# Fitting a nanobody to ribosomal RNA small subunit methyltransferase D

This site on gammaproteobacterial ribosomal RNA small subunit methyltransferase D poses a mixed chemical problem: prolines and other nonpolar residues lie among arginines, an aspartate and exposed backbone. A binder has to cover the greasy parts without stranding polar groups away from water.

Target sequence: MSPRPPKPVPAASAGTGRPPLGQVRIIAGRWRGSKLPVLDLPGLRPSSDRLRETLFNWLQPVLPGARVLDLFAGSGALGFEAASRGAAQVDLVEQSAAAVTALRASALRLAGDPPEGISVHAADALAWLADPGRGPFDIAFVDPPFNAALWTPALAALAPRLAAGAFVHVESPNAQAAIVPVGWRLHREIRSREAHLGLYRVEPA

Starting nanobody: QLQLVESGGGLVQAGGSMRLSCAASRNIEYDAVGWHRQAPGKQRELVAKIGLPGTLYADSVKGRFTISRDNTKNTVYLQMNSLKVEDTAVYYCAAYDFDEDRLYWGQGTQVTVSS

A model of the two together, with the target as the first chain:
Amino acid sequence: MSPRPPKPVPAASAGTGRPPLGQVRIIAGRWRGSKLPVLDLPGLRPSSDRLRETLFNWLQPVLPGARVLDLFAGSGALGFEAASRGAAQVDLVEQSAAAVTALRASALRLAGDPPEGISVHAADALAWLADPGRGPFDIAFVDPPFNAALWTPALAALAPRLAAGAFVHVESPNAQAAIVPVGWRLHREIRSREAHLGLYRVEPA
Amino acid sequence: QLQLVESGGGLVQAGGSMRLSCAASRNIEYDAVGWHRQAPGKQRELVAKIGLPGTLYADSVKGRFTISRDNTKNTVYLQMNSLKVEDTAVYYCAAYDFDEDRLYWGQGTQVTVSS
């Protein structure tokens, strides 16, 4: 039996002399199937479709009408998914100028001009959270670059900005689990090959 | 096991007001709690929701209905003003328990709006 020919490698989407951009697909909601660019930048990585689907299945009962923070937005995979599934307001924080440009383009394409219910903030996450006018948030996503060691200070800065009973997604390396503030209860978790995904609930003392 | 008991339904003239109550058997401050309704021959629809997240209303009731709660009494209210014949339905209280991933329903209370 002759071996089957290998499947063709998909053509690079750009074909322009830049490396091909990765893409992340919105899984459900009003923007289901829409694609978000994932830039080849240090510390940015695409989220697993499987992990995002599981996370959002857990969050679906709270998403309609929610105030959502995507603190290390990257491609916006988490923030745009939340908006697609009915969040009332999503704040996307990102400090990379290239990533901010891509986020703003995605917001205009998906949510219109001006992008209703979506705000993109070109800022350092800790500096952005220092403003006492932020929040309260019902859902927060904390997925900093794995090489930046930002979990402890980010979670501390985030805690006063959360609504009572809020859900916080924390994604961290398996080798170094994030330490969460006192009073946060682990609600759900998944472990991939590289990362721990924890979903915590902020409960009153 | 969460139990929900509705009260306050009945007959009311169009343009009138009515308040529904939903008493829960435990603290529901951190649950998603709402009112749904089902008119004869129609699908059940969300009317109003309170909790995580904040407050949502169906378009057909905005400005006329107000959802609120008293956490010291484990009770959620639906204040219904400017009632229309189209608001005639069985009204159900519902609460989502995030730990169990389970939706609990009350038995429903009839609201009838006469012209």

All structures and binding effects here are computed, not measured. Numbering runs sequentially along each chain, not by an antibody scheme. Edits always refer to the nanobody and are made on the incumbent, the best design so far.

## 1. Asp101Glu

In CDR3, Asp101 forms a salt bridge with target Arg188. For Asp101Glu, the predicted consequence is improved binding, so the edit is kept. The bridge persists, while binder Asp99 gains hydrogen bonds to target His187 and Arg188. The extra methylene probably lets the loop settle more comfortably.

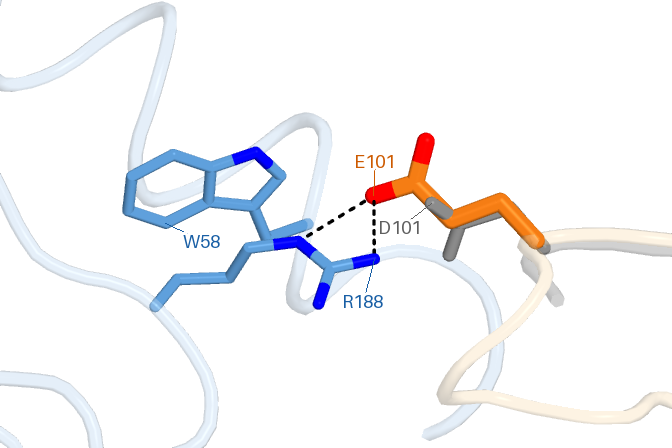
Asp101Glu, with the old side chain gray, the new one orange, and target Trp58 and Arg188 blue. Here and below, any dashes link polar atoms that lie close in one sampled model; only those that persist from model to model count as bonds in the text.

## 2. Ala32Leu

Ala32 in CDR1 makes no lasting contact with the target. Ala32Leu strengthens predicted binding and carries forward. Leucine only grazes target Pro61, so added nonpolar coverage is a tentative explanation.

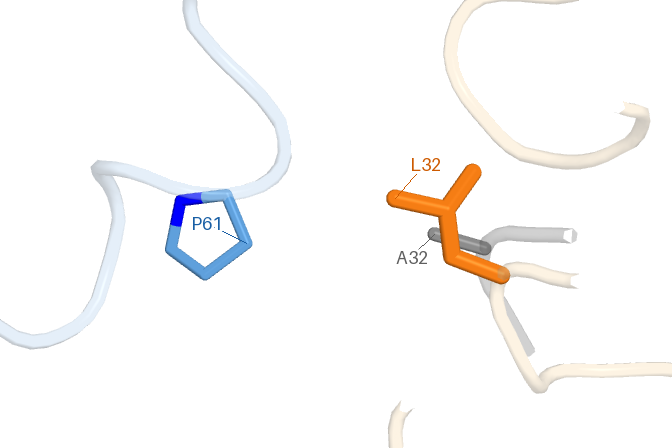
Ala32Leu beside target Pro61.

## 3. Gly51Trp

Gly51 in CDR2 has no regular partner on the target. Once Gly51Trp is introduced, the nanobody is predicted to become a far weaker binder, and the incumbent stays. The indole reaches target Val62, Asp138, Ile139 and Phe167, but binder Leu52 loses target Ala166 and Phe167. This loop may be unable to house the ring without strain.

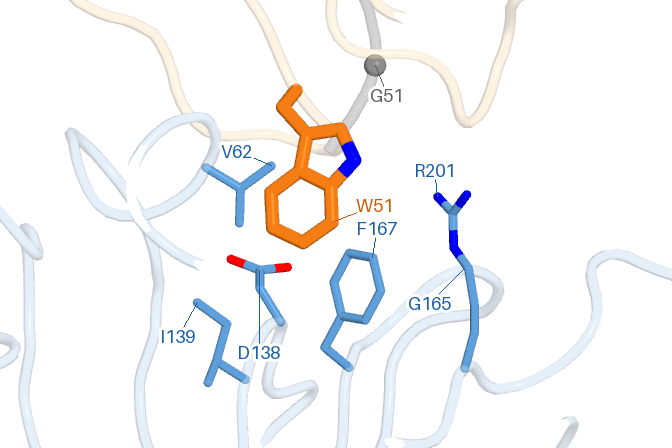
Gly51Trp among target Val62, Asp138, Ile139 and Phe167.

## 4. Gly51Trp/Pro53Thr

The same tryptophan now comes with an edit at CDR2's Pro53, which rests against target Val62, Gly65, Ala66 and Asp138. Predicted affinity for the pair: improved. Both edits enter the incumbent.

Trp51 touches the same residues as before, while Thr53 meets target Pro136 and hydrogen-bonds to Asp138 through both backbone and side chain. Threonine thus rescues the tryptophan design, plausibly by freeing the backbone and adding a polar anchor. Its effect without Trp51 is untested.

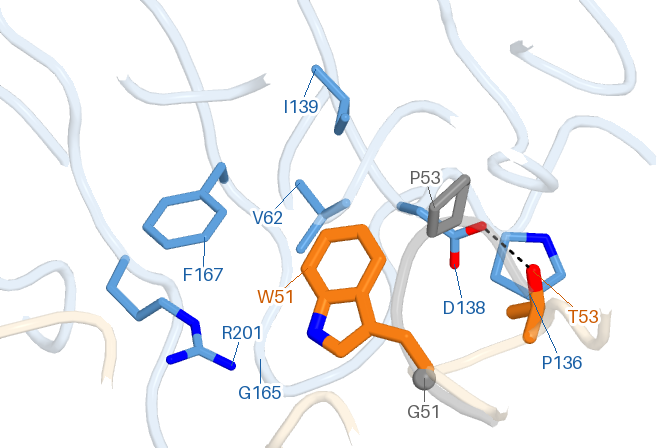
Gly51Trp/Pro53Thr near target Val62, Pro136, Asp138 and Phe167, with the old binder overlaid on the new pose.

## 5. Asp99Leu

Asp99 in CDR3 pairs with target Arg185. If edited by Asp99Leu, the nanobody is expected to bind less strongly, so aspartate stays. Leucine merely brushes Arg185, and binder Phe98 loses its backbone hydrogen bond to target Arg188. The salt bridge likely helps position the loop.

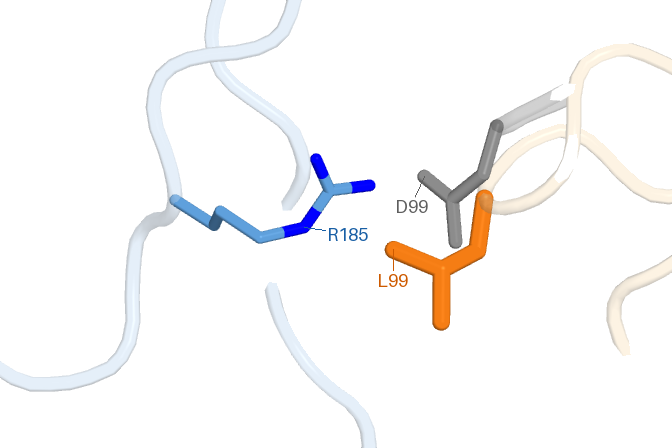
Asp99Leu beside target Arg185, with the old binder overlaid on the new pose.

## 6. Leu32Tyr/Leu56Asp

Leu32 in CDR1 now lies against target Pro61 and Val62, and Leu56 in CDR2 skims target Pro64. So here's the deal with this design: it binds worse in the model and is dropped. Both new side chains keep those partners, and binder Lys49 even gains hydrogen bonds, so the contacts offer no clear explanation. Polar groups may be costly on this nonpolar surface, but neither edit is isolated.

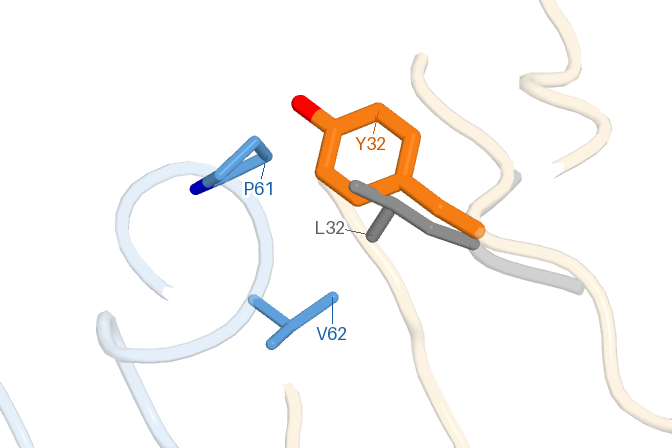
Leu32Tyr with target Pro61 and Val62.

## 7. Leu52His/Phe98Ser

Leu52 in CDR2 covers target Asp138, Ala163, Gly165 and Ala166. Phe98 in CDR3 sits against target Val62, Phe167 and Arg201. The computed consequence of changing both is far worse binding, and neither edit is kept. No reliable bound arrangement emerges, so new contacts cannot be assigned. Losing two hydrophobic side chains together is a plausible cause.

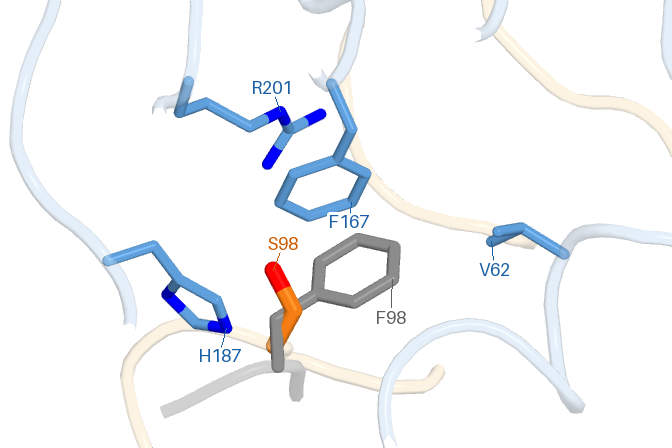
Phe98Ser laid onto the earlier design's pose, with target Val62, Phe167, His187 and Arg201.

## 8. Thr53Val/Tyr96Ala

Thr53 hydrogen-bonds to target Asp138, and Tyr96 in CDR3 leans on target Pro61. Thr53Val/Tyr96Ala greatly weakens predicted binding and is discarded. Valine keeps the backbone bond and touches target Arg67 but has no hydroxyl for Asp138, while alanine falls short of Pro61. Either loss could matter.

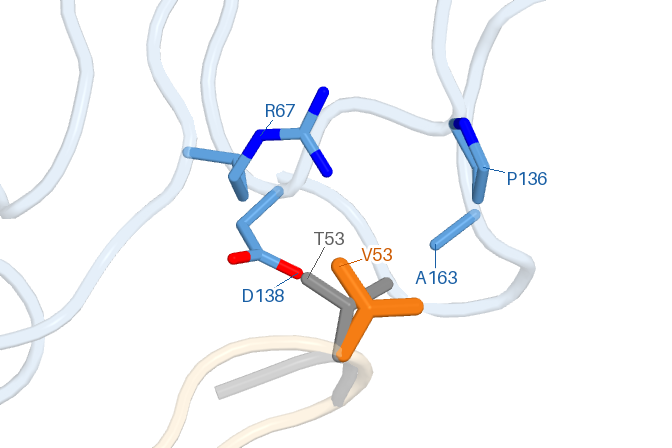
Thr53Val with target Arg67, Pro136, Asp138 and Ala163.

## 9. Asp99Arg/Glu101Met

These CDR3 acids pair with target Arg185 and Arg188, respectively. Once both are replaced, the modelled nanobody becomes a much weaker binder, so the acids stay. Arg99 finds no stable partner, and Met101 lies against target His187 and Arg188. Losing both salt bridges while bringing positive charge toward a basic patch probably explains the drop.

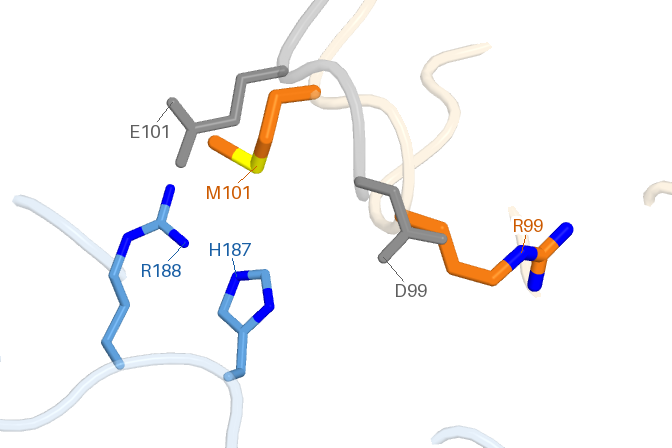
Asp99Arg/Glu101Met near target His187 and Arg188, with the old binder overlaid on the new pose.

## 10. Gly54Ser

Gly54 in CDR2 makes glancing contact with target Gly65 and Asp138. Predicted affinity for Gly54Ser: essentially unaltered, so the incumbent stands. Serine settles against Gly65, apparently fitting without adding much.

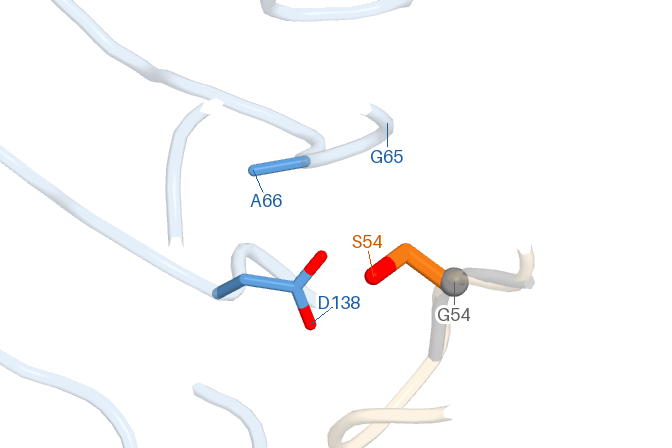
Gly54Ser beside target Gly65, Ala66 and Asp138.

## 11. Phe98Trp

Phe98 contacts target Val62, Phe167 and Arg201, and its backbone bonds to target Arg188. If given Phe98Trp, the nanobody is expected to bind far less strongly, so phenylalanine remains. Tryptophan keeps the packing partners but loses the backbone bond, and binder Tyr96 leaves target Pro61. The larger ring seems to push CDR3 out of position.

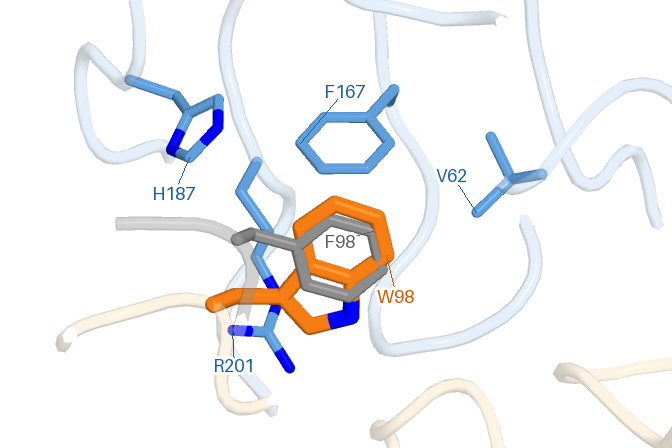
Phe98Trp among target Val62, Phe167, His187 and Arg201.

## 12. Tyr96Trp

Tyr96 rests on target Pro61. Here's the deal with Tyr96Trp: predicted binding is about the same, and tyrosine stays. The indole also meets Pro61, suggesting that either aromatic ring can cover this proline.

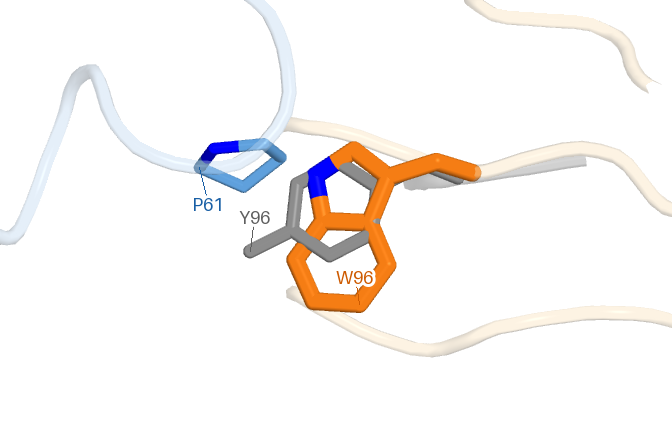
Tyr96Trp beside target Pro61.

## 13. Tyr30Leu/Thr53Lys

Tyr30 in CDR1 touches target Ala164, Gly165 and Pro204, while Thr53 engages target Pro136 and Asp138. For this pair, the predicted consequence is much poorer binding, and the incumbent holds. Leu30 keeps its backbone bond to target Arg201 but loses Ala164. Lys53 gives up the Asp138 bonds and approaches target Arg67, while binder Leu52 sheds much of its packing. Charge repulsion and lost contact may both contribute.

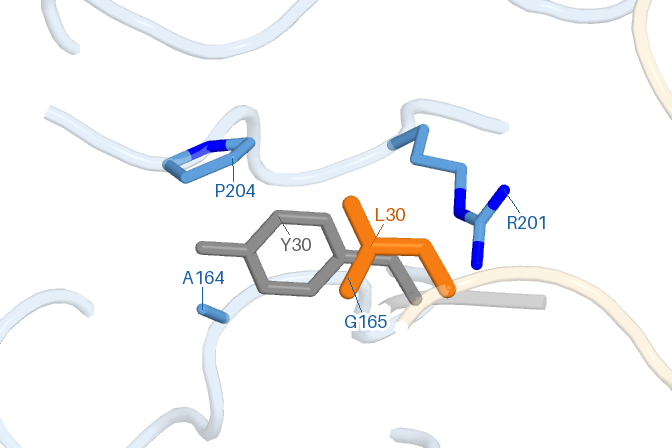
Tyr30Leu with target Ala164, Gly165, Arg201 and Pro204.

## 14. Leu103Trp

Leu103 in CDR3 has no persistent target contact. Leu103Trp strengthens computed binding and joins the incumbent. Tryptophan also stays off the target, though binder Lys49 trades packing against target Pro64 for a hydrogen bond to its backbone. Direct contacts don't explain the gain, which might come from a steadier CDR3.

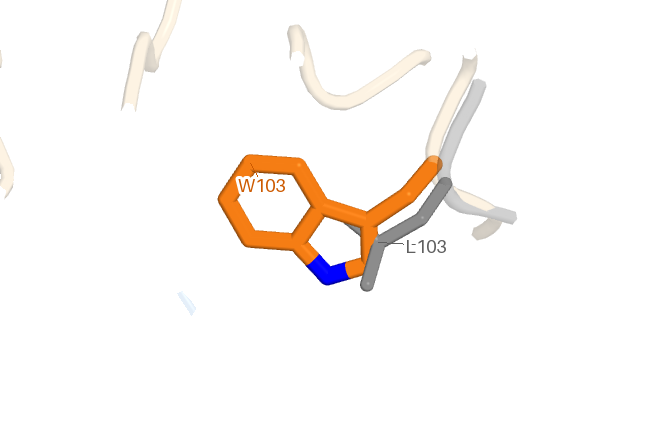
Leu103Trp, with no target residue near enough to draw.

## 15. Thr53Lys

Thr53, bonded to target Asp138, now changes alone. Once Thr53Lys is introduced, the nanobody is predicted to become a weaker binder, so threonine stays. Lysine lies against target Arg67, and binder Leu52 loses target Ala163 and Ala166. Exchanging hydrogen bonds for a like-charged neighbour is the likely cost. The steeper fall in design 13 hints that Tyr30Leu also hurts, although the incumbents differ.

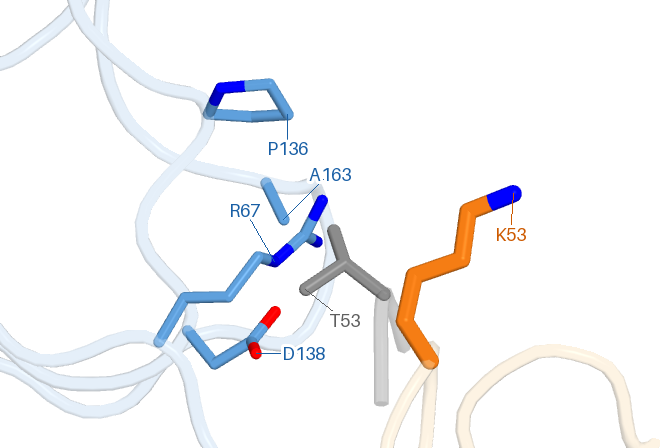
Thr53Lys with target Arg67, Pro136, Asp138 and Ala163.

## What this target wants

The best overall is design 14, which carries Ala32Leu/Gly51Trp/Pro53Thr/Asp101Glu/Leu103Trp and is predicted to bind far better than the start.

Final nanobody: QLQLVESGGGLVQAGGSMRLSCAASRNIEYDLVGWHRQAPGKQRELVAKIWLTGTLYADSVKGRFTISRDNTKNTVYLQMNSLKVEDTAVYYCAAYDFDEERWYWGQGTQVTVSS

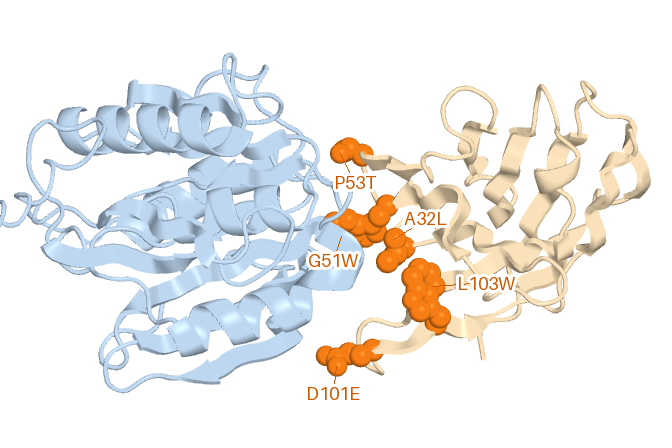
The final complex, with the target pale blue, the binder pale orange and side chains that differ from the start as orange spheres.

The predictions favor hydrophobic cover over target Pro61, Val62 and Phe167, supplied by binder Leu32, Trp51, Phe98 and an aromatic residue at 96. Binder Tyr30 and Leu52 extend that cover around target Gly165. They also favor matched polar partners: binder Thr53 for target Asp138, binder Asp99 and Glu101 for target Arg185 and Arg188, and binder Lys49 for exposed target backbone. Binder Trp103 appears to help indirectly.

On the nanobody, the predictions argue against Trp51 while Pro53 remains, lysine at 53, tryptophan at 98 and losing the acid at 99. Making the hydrophobic contact positions more polar also looks unfavorable, though that evidence comes only from paired edits.